Antibody Fv variants against the XerC core-binding domain

The target was the core-binding (CB) domain of tyrosine recombinase XerC from Pediococcus pentosaceus.

Target sequence: MELISLFKQYLTVERQYSEKTVTAYLEDIDAFQKFLTDTGDKTDLLLVDRFDVNVYMSYLFDRHLARTSISRKVSALRSFYRFLV

Starting Fv, numbered sequentially along each chain: VH: EVQLVESGGGLVQPGGSLRLSCAASGFTFSDDDMNWVRQAPGKGLEWVGEIENKYDDGTTHYAESVKGRFTISRDDSKNSLYLQMNSLKTEDTAVYYCAREVDELLDYFVGEPVENPWGQGTTVTVSS VL: DIVMTQTPLSLSVTPGQPASISCKSSQSLKLHGFGNDLNWVLQKPGQSPQRLIYEASNRDSGVPDRFSGSGSGTDFTLKISRVEAEDVGVYYCMQTLKLLTFGQGTKLEIK

The predicted pose of the binder on its target:
């Protein structure tokens, strides 16, 4: 089972989040993975570290995303990496 | 200036009810998970429960000792956190604190304060 | 639940001498690929708690550099290089990985 599918199961079954939250978080993780692929060689989410997240945060800031959009993406990232614990 | 101010404590009989409030300022309240923590006289800190930020659907979690009796809620438009305590017991006697859970990475990038202060607490006494 | 165990529970130190407090968690506090979700909190007499250290080793603003945190996974240490009178109080380790849980507290006193 793919890592993203396991994350969806975690959000839906264990955390019992709404469909809107699950959809938004899956989209946010997909966007992060696309960023890693587009800007570097790292495609394995298991190899991500704080430096990679800092670079992504700078990228989001440079694109002038709304505060609320950035906050949601951070929440999604923390949820994902807590799922991997 | 991050501030958390608890209120609503007092003396109540066993089986009674009490509602605590926490007024928040100096940060974007809706972005943070919020916690209630208590301290019985002469004892250590004990987690009571949390309410998650708006992006996590405002989901609540409770310590087993209060589950079913206590309800946490928040009003993001008023920057306020609440603890409804029902069916109070003498072992619920404590100072009650609210506490923010800070995402230091996000707050650094958006220029929010990364301070993690606790309020001054409000005292609840459950006694006959 | 993640259980936090502090040692010692009480510590009496001569001013100017070092102090060390240990905290052990029942599960690893390392957030995958990131730091450890372990905080140190001080409650001075008659005051509310205040955070000193976050993510195991980062001092909060205004915390003196004589305080340092270290450790990873399940074993963490708070060190005070030179204890001063204002350092008295109860020190708690606190994990934030899964909900919130606290160690039992370590009472620091001056000899």
């Amino acid at each position: 089972m793919e890592l993203i599918s396991l994350f969806k199961q975690y959000l839906t079954v264990e955390r019992q989040y709404s469909e809107k939250t699950v959809t938004a978080y899956l989209e946010d993780i997909d966007a992060f993975q696309k960023f890693l692929t587009d800007t570097g060689d790292k495609t394995d989410l298991l190899l991500v570290d704080r430096f990679d997240v800092n670079v992504y945060m700078s990228y989001l800031f440079d694109r002038h995303l709304a505060r609320t959009s950035i906050s949601r993406k951070v929440s999604a990232l923390r949820s994902f990496y807590r799922f991997l614990v | 200036e991050v501030q958390l101010v608890e209120s609503g404590g007092g003396l109540v009989q066993p089986g009674g009810s009490l509602r605590l409030s926490c007024a928040a300022s100096g940060f974007t309240f809706s972005d943070d998970d919020m916690n209630w923590v208590r301290q019985a006289p002469g004892k250590g800190l004990e987690w009571v429960g949390e309410i998650e930020n708006k992006y996590d659907d405002g989901t609540t979690h409770y310590a087993e000792s209060v589950k079913g009796r206590f309800t946490i809620s928040r009003d993001d438009s008023k920057n306020s956190l609440y603890l409804q305590m029902n069916s109070l017991k003498t072992e619920d006697t404590a100072v009650y604190y609210c506490a923010r859970e800070v995402d230091e990475l996000l707050d650094y990038f958006v220029g929010e304060p990364v301070e993690n202060p606790w309020g001054q607490g409000t005292t609840v006494t459950v006694s006959s | 639940d993640i259980v936090m165990t502090q040692t010692p529970l009480s510590l009496s130190v001569t001013p100017g001498q070092p102090a060390s407090i240990s905290c052990k968690s029942s599960q690893s506090l390392k957030l995958h690929g990131f730091g450890n979700d372990l905080n140190w909190v001080l409650q001075k007499p008659g005051q509310s708690p205040q955070r000193l250290i976050y993510e195991a080793s980062n001092r909060d603003s205004g915390v003196p550099d004589r305080f340092s945190g270290s450790g990873s996974g399940t074993d963490f240490t708070l060190k005070i290089s030179r204890v001063e009178a204002e350092d008295v109080g109860v020190y708690y380790c606190m994990q934030t990985l899964k909900l919130l849980t606290f160690g039992q507290g370590t009472k620091l006193e001056i000899k």

All structures and binding outcomes here are computed predictions, with no experimental measurements behind them.

Trial 1 made the light-chain replacement F34R in the starting design, the first parent, and predicted affinity decreased. In CDR-L1, the phenylalanine had rested against target V53, whereas the arginine only grazed target R50 and R78. Several packing contacts shifted elsewhere, but the likeliest cost was trading a hydrophobic contact for a positive charge among the target's own arginines. The parent was kept.

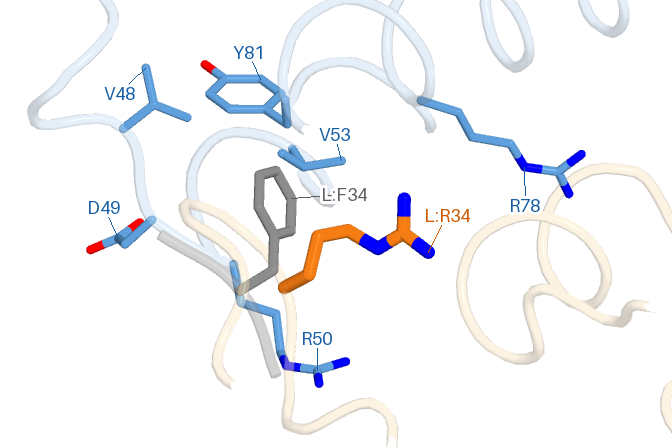
Light-chain F34R beside target R50, V53 and R78, with the old side chain in gray, the new one in orange and target residues in blue. Only one of the repeated predictions is pictured each time, with dashes for its possible hydrogen bonds; the text counts only contacts that most of the models share.

Trial 2, heavy-chain Y55A in CDR-H2, left predicted affinity about the same. The tyrosine had lain against target S71 and R72 and made a backbone hydrogen bond to target Y25. Alanine retained only the R72 contact, and packing on target V74 and V85 was lost elsewhere. The contacts did not explain why these losses cost so little, although the result suggested that the ring was dispensable. The replacement was not carried forward.

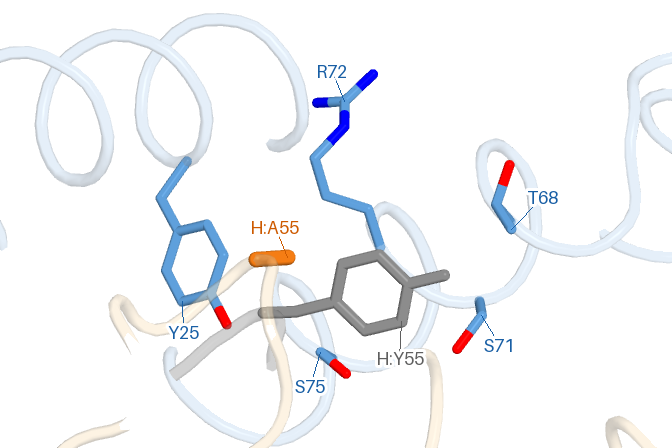
Heavy-chain Y55A with target Y25, S71 and R72.

Trial 3 combined heavy-chain E112I/light-chain L31Y, and the pair came out level with the parent in the prediction. In CDR-H3, the glutamate had formed a salt bridge with target R67, while isoleucine found no lasting partner. In CDR-L1, the tyrosine preserved the leucine's contacts with target Y81 and R82, and hydrogen-bonded to the backbone of target R78 in place of packing against that residue. Light-chain D37 switched its salt bridge from target R78 to R82. The replacements may each have been neutral or may have offset one another, and neither was kept.

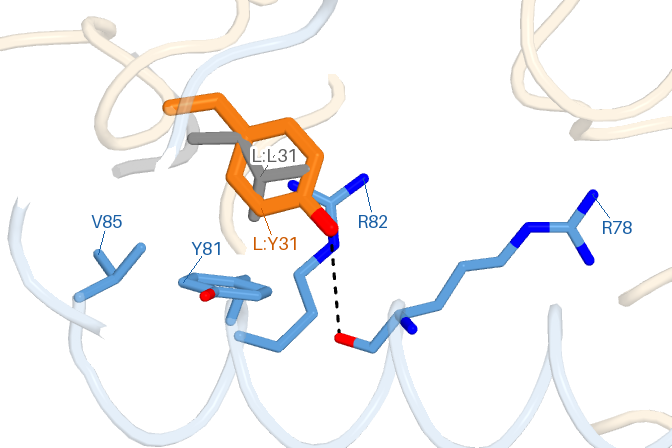
Light-chain L31Y with target R78, Y81 and R82.

In trial 4, heavy-chain V110F was favored by the calculation. Valine at this CDR-H3 position had reached only target R67, but phenylalanine also met target F61 and I70. The larger ring probably helped by covering a hydrophobic patch of helix surface that valine was too short to reach. The predicted gain came even though light-chain D37 lost its salt bridge to target R78. This variant became the parent.

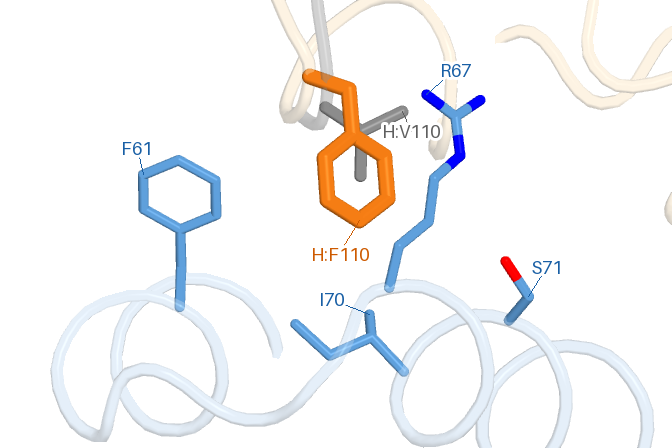
Heavy-chain V110F with target F61, R67 and I70.

Trial 5 tested light-chain L31M, with no appreciable predicted gain or loss. Leucine had been in contact with target Y81 and R82, and methionine held both while extending to target V85. Light-chain F34 picked up target Y81, but hydrogen bonds were lost from heavy-chain D56 to target Y17 and from light-chain H32 to the backbone of target L46. One hydrophobic side chain seemed to serve about as well as the other, and leucine stayed.

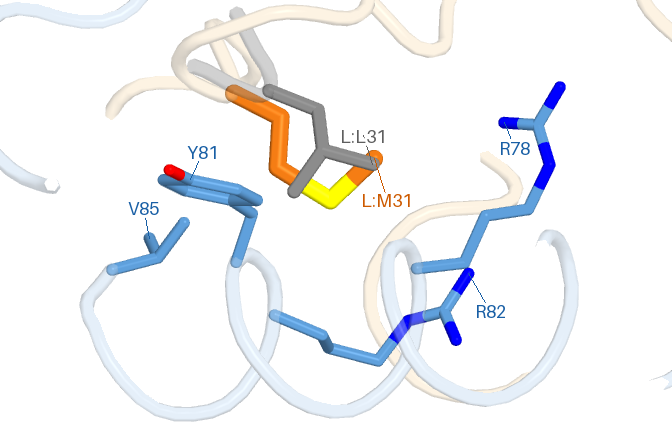
Light-chain L31M with target Y81, R82 and V85.

Heavy-chain Y55F, in trial 6, was expected to bind about as well as the parent. Phenylalanine retained the tyrosine's packing against target Y25, S71 and R72 and its backbone hydrogen bond to Y25, adding contact with target S75 and a backbone hydrogen bond to target T21. Elsewhere, heavy-chain L106 reached target I70, and heavy-chain D31 lost its salt bridge to target R67. The hydroxyl appeared to contribute little. The parent was unchanged.

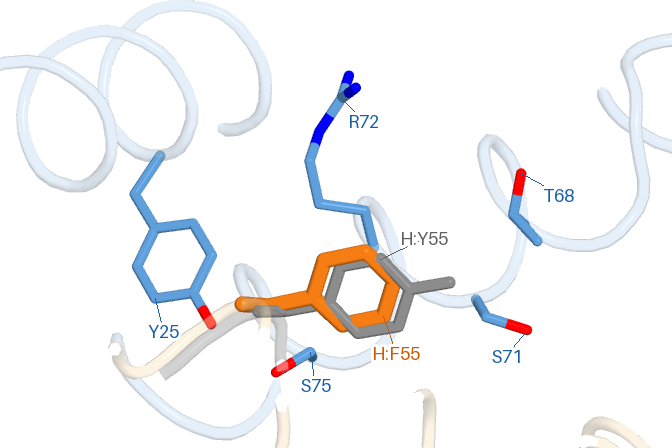
Heavy-chain Y55F with target Y25, S71, R72 and S75.

Trial 7 introduced light-chain F34I, which came out behind in the prediction. In this parent, the phenylalanine sat against target V53, L77 and R78. Isoleucine preserved the backbone hydrogen bond to target R50 but none of that packing, and heavy-chain D56 lost its hydrogen bond to target Y17. Taken with the arginine result, this suggested that hydrophobic character alone was insufficient and that the site needed the reach and flat face of a ring. Phenylalanine was retained.

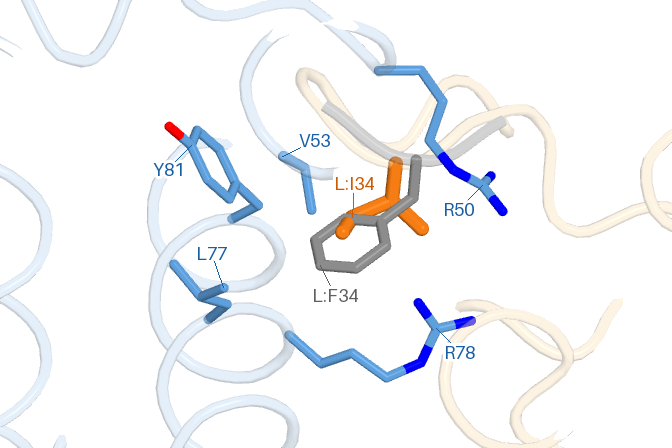
Light-chain F34I with target R50, V53, L77 and R78.

With heavy-chain D56A in trial 8, predicted affinity increased. The CDR-H2 aspartate had hydrogen-bonded to target Y17 and Y25 while leaning on Y17. Alanine kept just the nonpolar contact with Y17, and neighboring heavy-chain Y55 gained a backbone hydrogen bond to target T21. Stripping water from a carboxylate is costly, and the aspartate's hydrogen bonds may not have repaid that cost. The smaller residue may also have let the loop settle more comfortably. The replacement joined heavy-chain V110F in the parent.

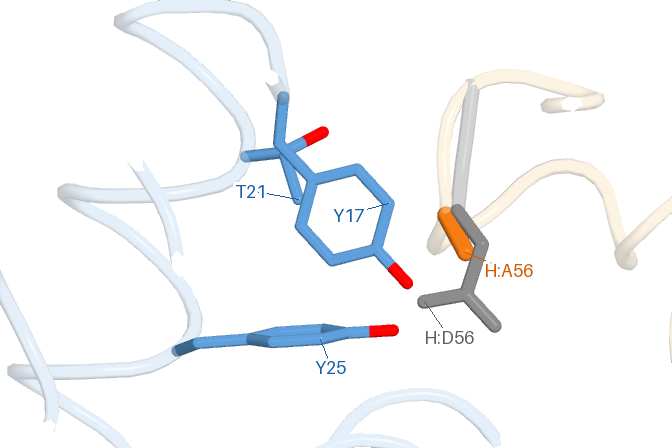
Heavy-chain D56A with target Y17, T21 and Y25.

Trial 9 made heavy-chain L105V, and the calculation showed no real preference. Leucine in this part of CDR-H3 had touched target M57 and V74, whereas valine touched target R50 and M57. Heavy-chain F109 gained contact with target S58, and light-chain G33 formed a hydrogen bond with target V48, backbone to backbone, but heavy-chain F110 lost contact with target F61. These exchanges apparently balanced, and the parent kept leucine.

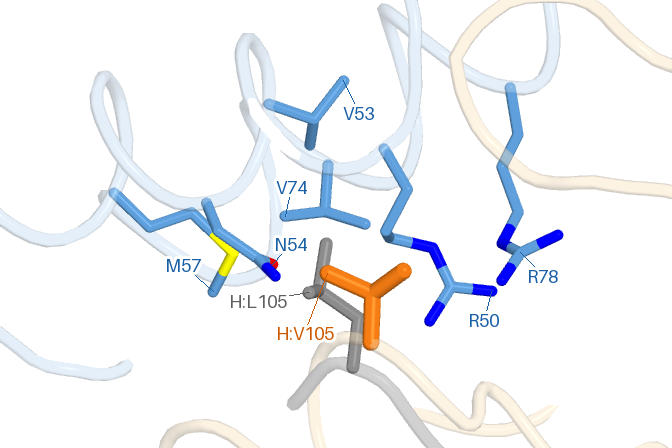
Heavy-chain L105V with target R50, M57 and V74.

Trial 10, light-chain H32R/D37E, gave a variant expected to be a stronger binder. Both positions lay in CDR-L1. Arginine preserved the histidine's hydrogen bond to the backbone of target L46 and its contact with target Y81, and added packing against L46. The aspartate had only brushed target R82, whereas glutamate, longer by a methylene group, formed a salt bridge with target R78. That restored a pairing the position had lost in trial 4. Extra reach plausibly helped at either site, but neither replacement was tested alone, so the credit could not be divided. Both were carried into the parent.

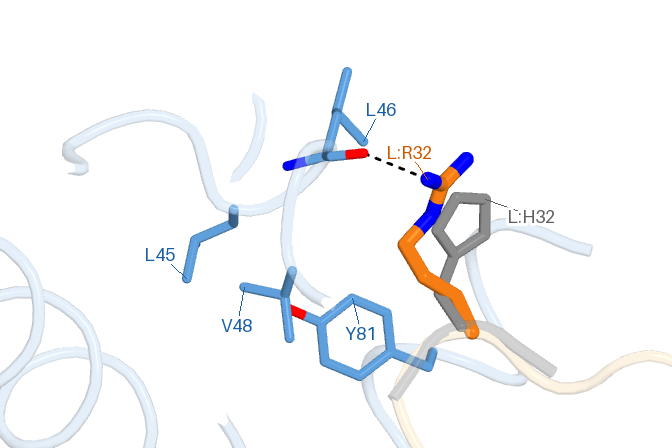
Light-chain H32R with target L46, V48 and Y81.

Trial 11 applied heavy-chain Y55F to the updated parent, and predicted affinity held roughly steady. Here the tyrosine had a hydrogen bond to the backbone of target T68, which phenylalanine lost along with the contact to target S75. Packing against target S71 and R72 remained, as did the backbone hydrogen bond to target T21. Heavy-chain D31 again lost its salt bridge to target R67. Even with a partner available, the hydroxyl seemed to add little. The replacement was set aside.

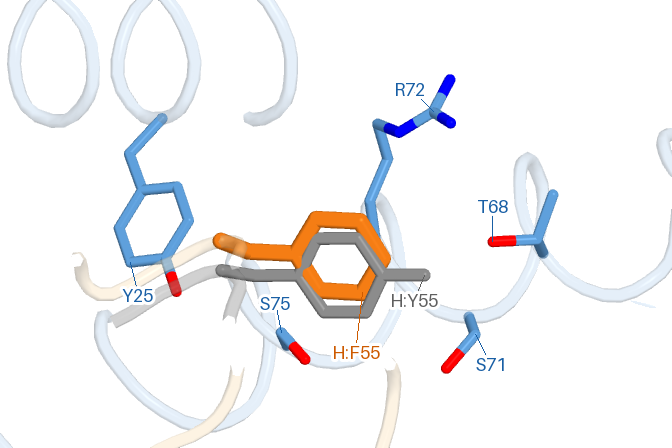
Heavy-chain Y55F with target T68, S71, R72 and S75.

In trial 12, heavy-chain T28Y came out neither ahead nor behind in the prediction. The CDR-H1 threonine had hydrogen-bonded to target R67, and the tyrosine lay against the same residue instead. An arginine can pair with either a hydroxyl or an aromatic ring, and the two arrangements appeared to be of similar value here. Threonine stayed.

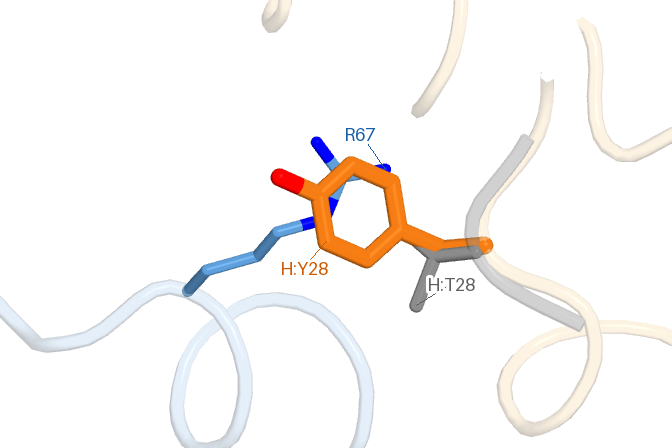
Heavy-chain T28Y with target R67.

Trial 13 paired heavy-chain Y55H/light-chain T96S, with little effect on predicted affinity. Histidine reproduced the tyrosine's hydrogen bonds to target T21 and T68 and its packing against target S71 and R72. It added a hydrogen bond to S71 but no longer met target S75. Nearby, heavy-chain D31 exchanged its salt bridge to target R67 and hydrogen bond to target S71 for a hydrogen bond to target T68 and some packing. In CDR-L3, serine made only glancing contact with target R82, as threonine had. The polar contacts seemed to have been rearranged without net benefit, and neither replacement was adopted.

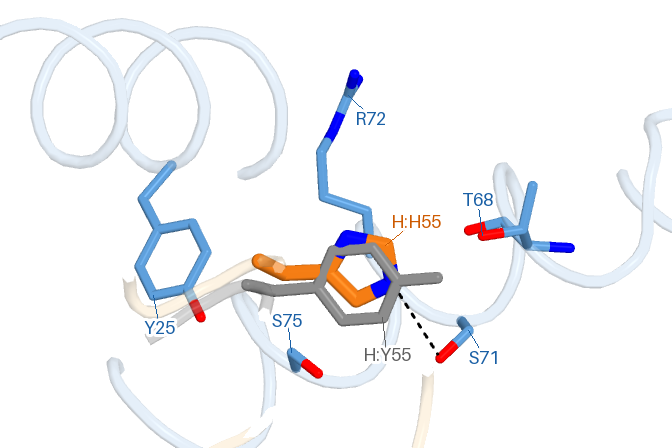
Heavy-chain Y55H with target T68, S71 and R72.

Heavy-chain E52W, in trial 14, brought a predicted loss. The CDR-H2 glutamate had made a salt bridge with target R15 and a hydrogen bond to target Y17. Tryptophan lay against both residues but supplied neither polar interaction, and heavy-chain Y55 lost its backbone hydrogen bond to target T21. New contacts elsewhere, including a salt bridge from heavy-chain D107 to target R67, did not compensate. The missing charge was a likely cause, although the bulky indole may also have disturbed the loop. Glutamate was kept.

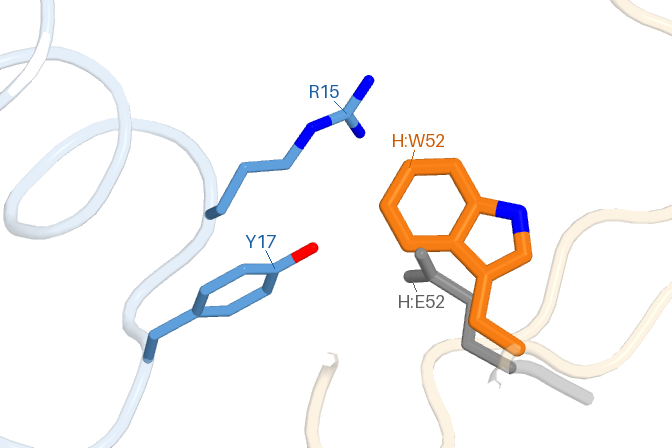
Heavy-chain E52W with target R15 and Y17.

Trial 15 made heavy-chain F110Y, which the calculation placed about even with the parent. Tyrosine maintained the phenylalanine's contacts with target F61 and R67 but not the one with target I70. Set beside the earlier valine, this suggested that having an aromatic ring mattered more than the particular contact with I70. Phenylalanine remained.

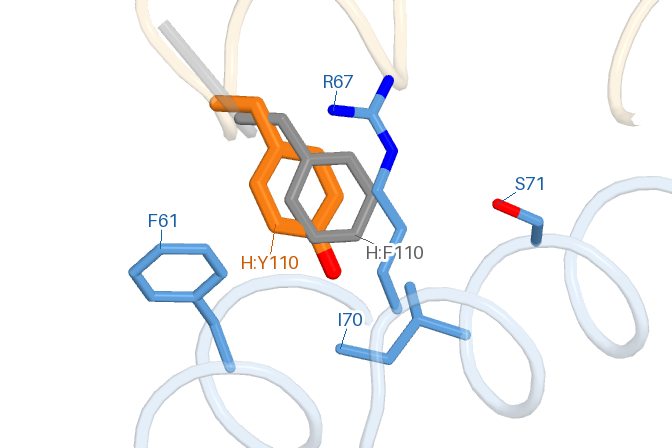
Heavy-chain F110Y with target F61, R67 and I70.

The best design overall was the parent established in trial 10, carrying heavy-chain D56A/V110F and light-chain H32R/D37E. It came out far ahead of the starting design in the prediction.

Final sequence: VH: EVQLVESGGGLVQPGGSLRLSCAASGFTFSDDDMNWVRQAPGKGLEWVGEIENKYADGTTHYAESVKGRFTISRDDSKNSLYLQMNSLKTEDTAVYYCAREVDELLDYFFGEPVENPWGQGTTVTVSS VL: DIVMTQTPLSLSVTPGQPASISCKSSQSLKLRGFGNELNWVLQKPGQSPQRLIYEASNRDSGVPDRFSGSGSGTDFTLKISRVEAEDVGVYYCMQTLKLLTFGQGTKLEIK

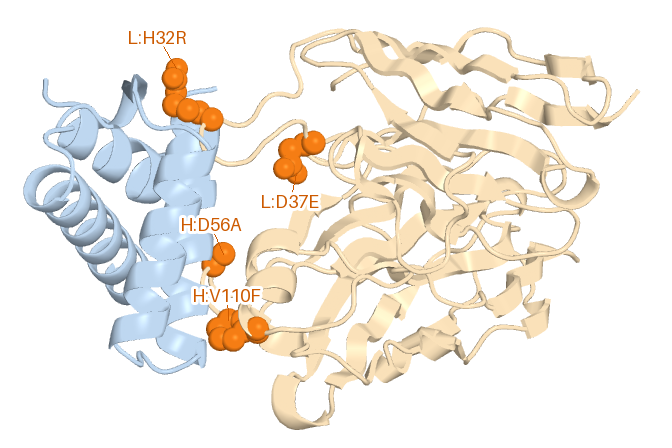
The whole final complex, with the target in pale blue, the binder in pale orange and the side chains that differ from the start as orange spheres.

Against this target, the predictions favored aromatic rings on the hydrophobic helix surfaces and acidic side chains facing the surrounding arginines. The clearest aromatic preferences were phenylalanine at light-chain 34, against target V53, L77 and R78, and phenylalanine or tyrosine at heavy-chain 110, against target F61 and R67. Heavy-chain L105, L106 and F109 covered the surface around target M57 and V74, though only L105 was varied, and it tolerated valine.

Among the charged positions, the calculation favored glutamate at heavy-chain 52, facing target R15. It also favored light-chain E37, facing target R78, together with light-chain R32, beside target L46 and Y81. Further modelled salt bridges joined heavy-chain D31 and E112 to target R67, heavy-chain D103 to target R78 and light-chain E55 to target R50, but their individual worth was not established. At heavy-chain 56, where the partners were target tyrosines, small neutral alanine was preferred to an acid. Heavy-chain 28 and 55 and light-chain 31 accepted the alternatives tried with little predicted change, however well connected they looked.

The predictions argued against placing a positive charge or a shorter branched side chain at light-chain 34, exchanging the heavy-chain 52 carboxylate for aromatic bulk, and keeping aspartate at heavy-chain 56 merely because it made hydrogen bonds.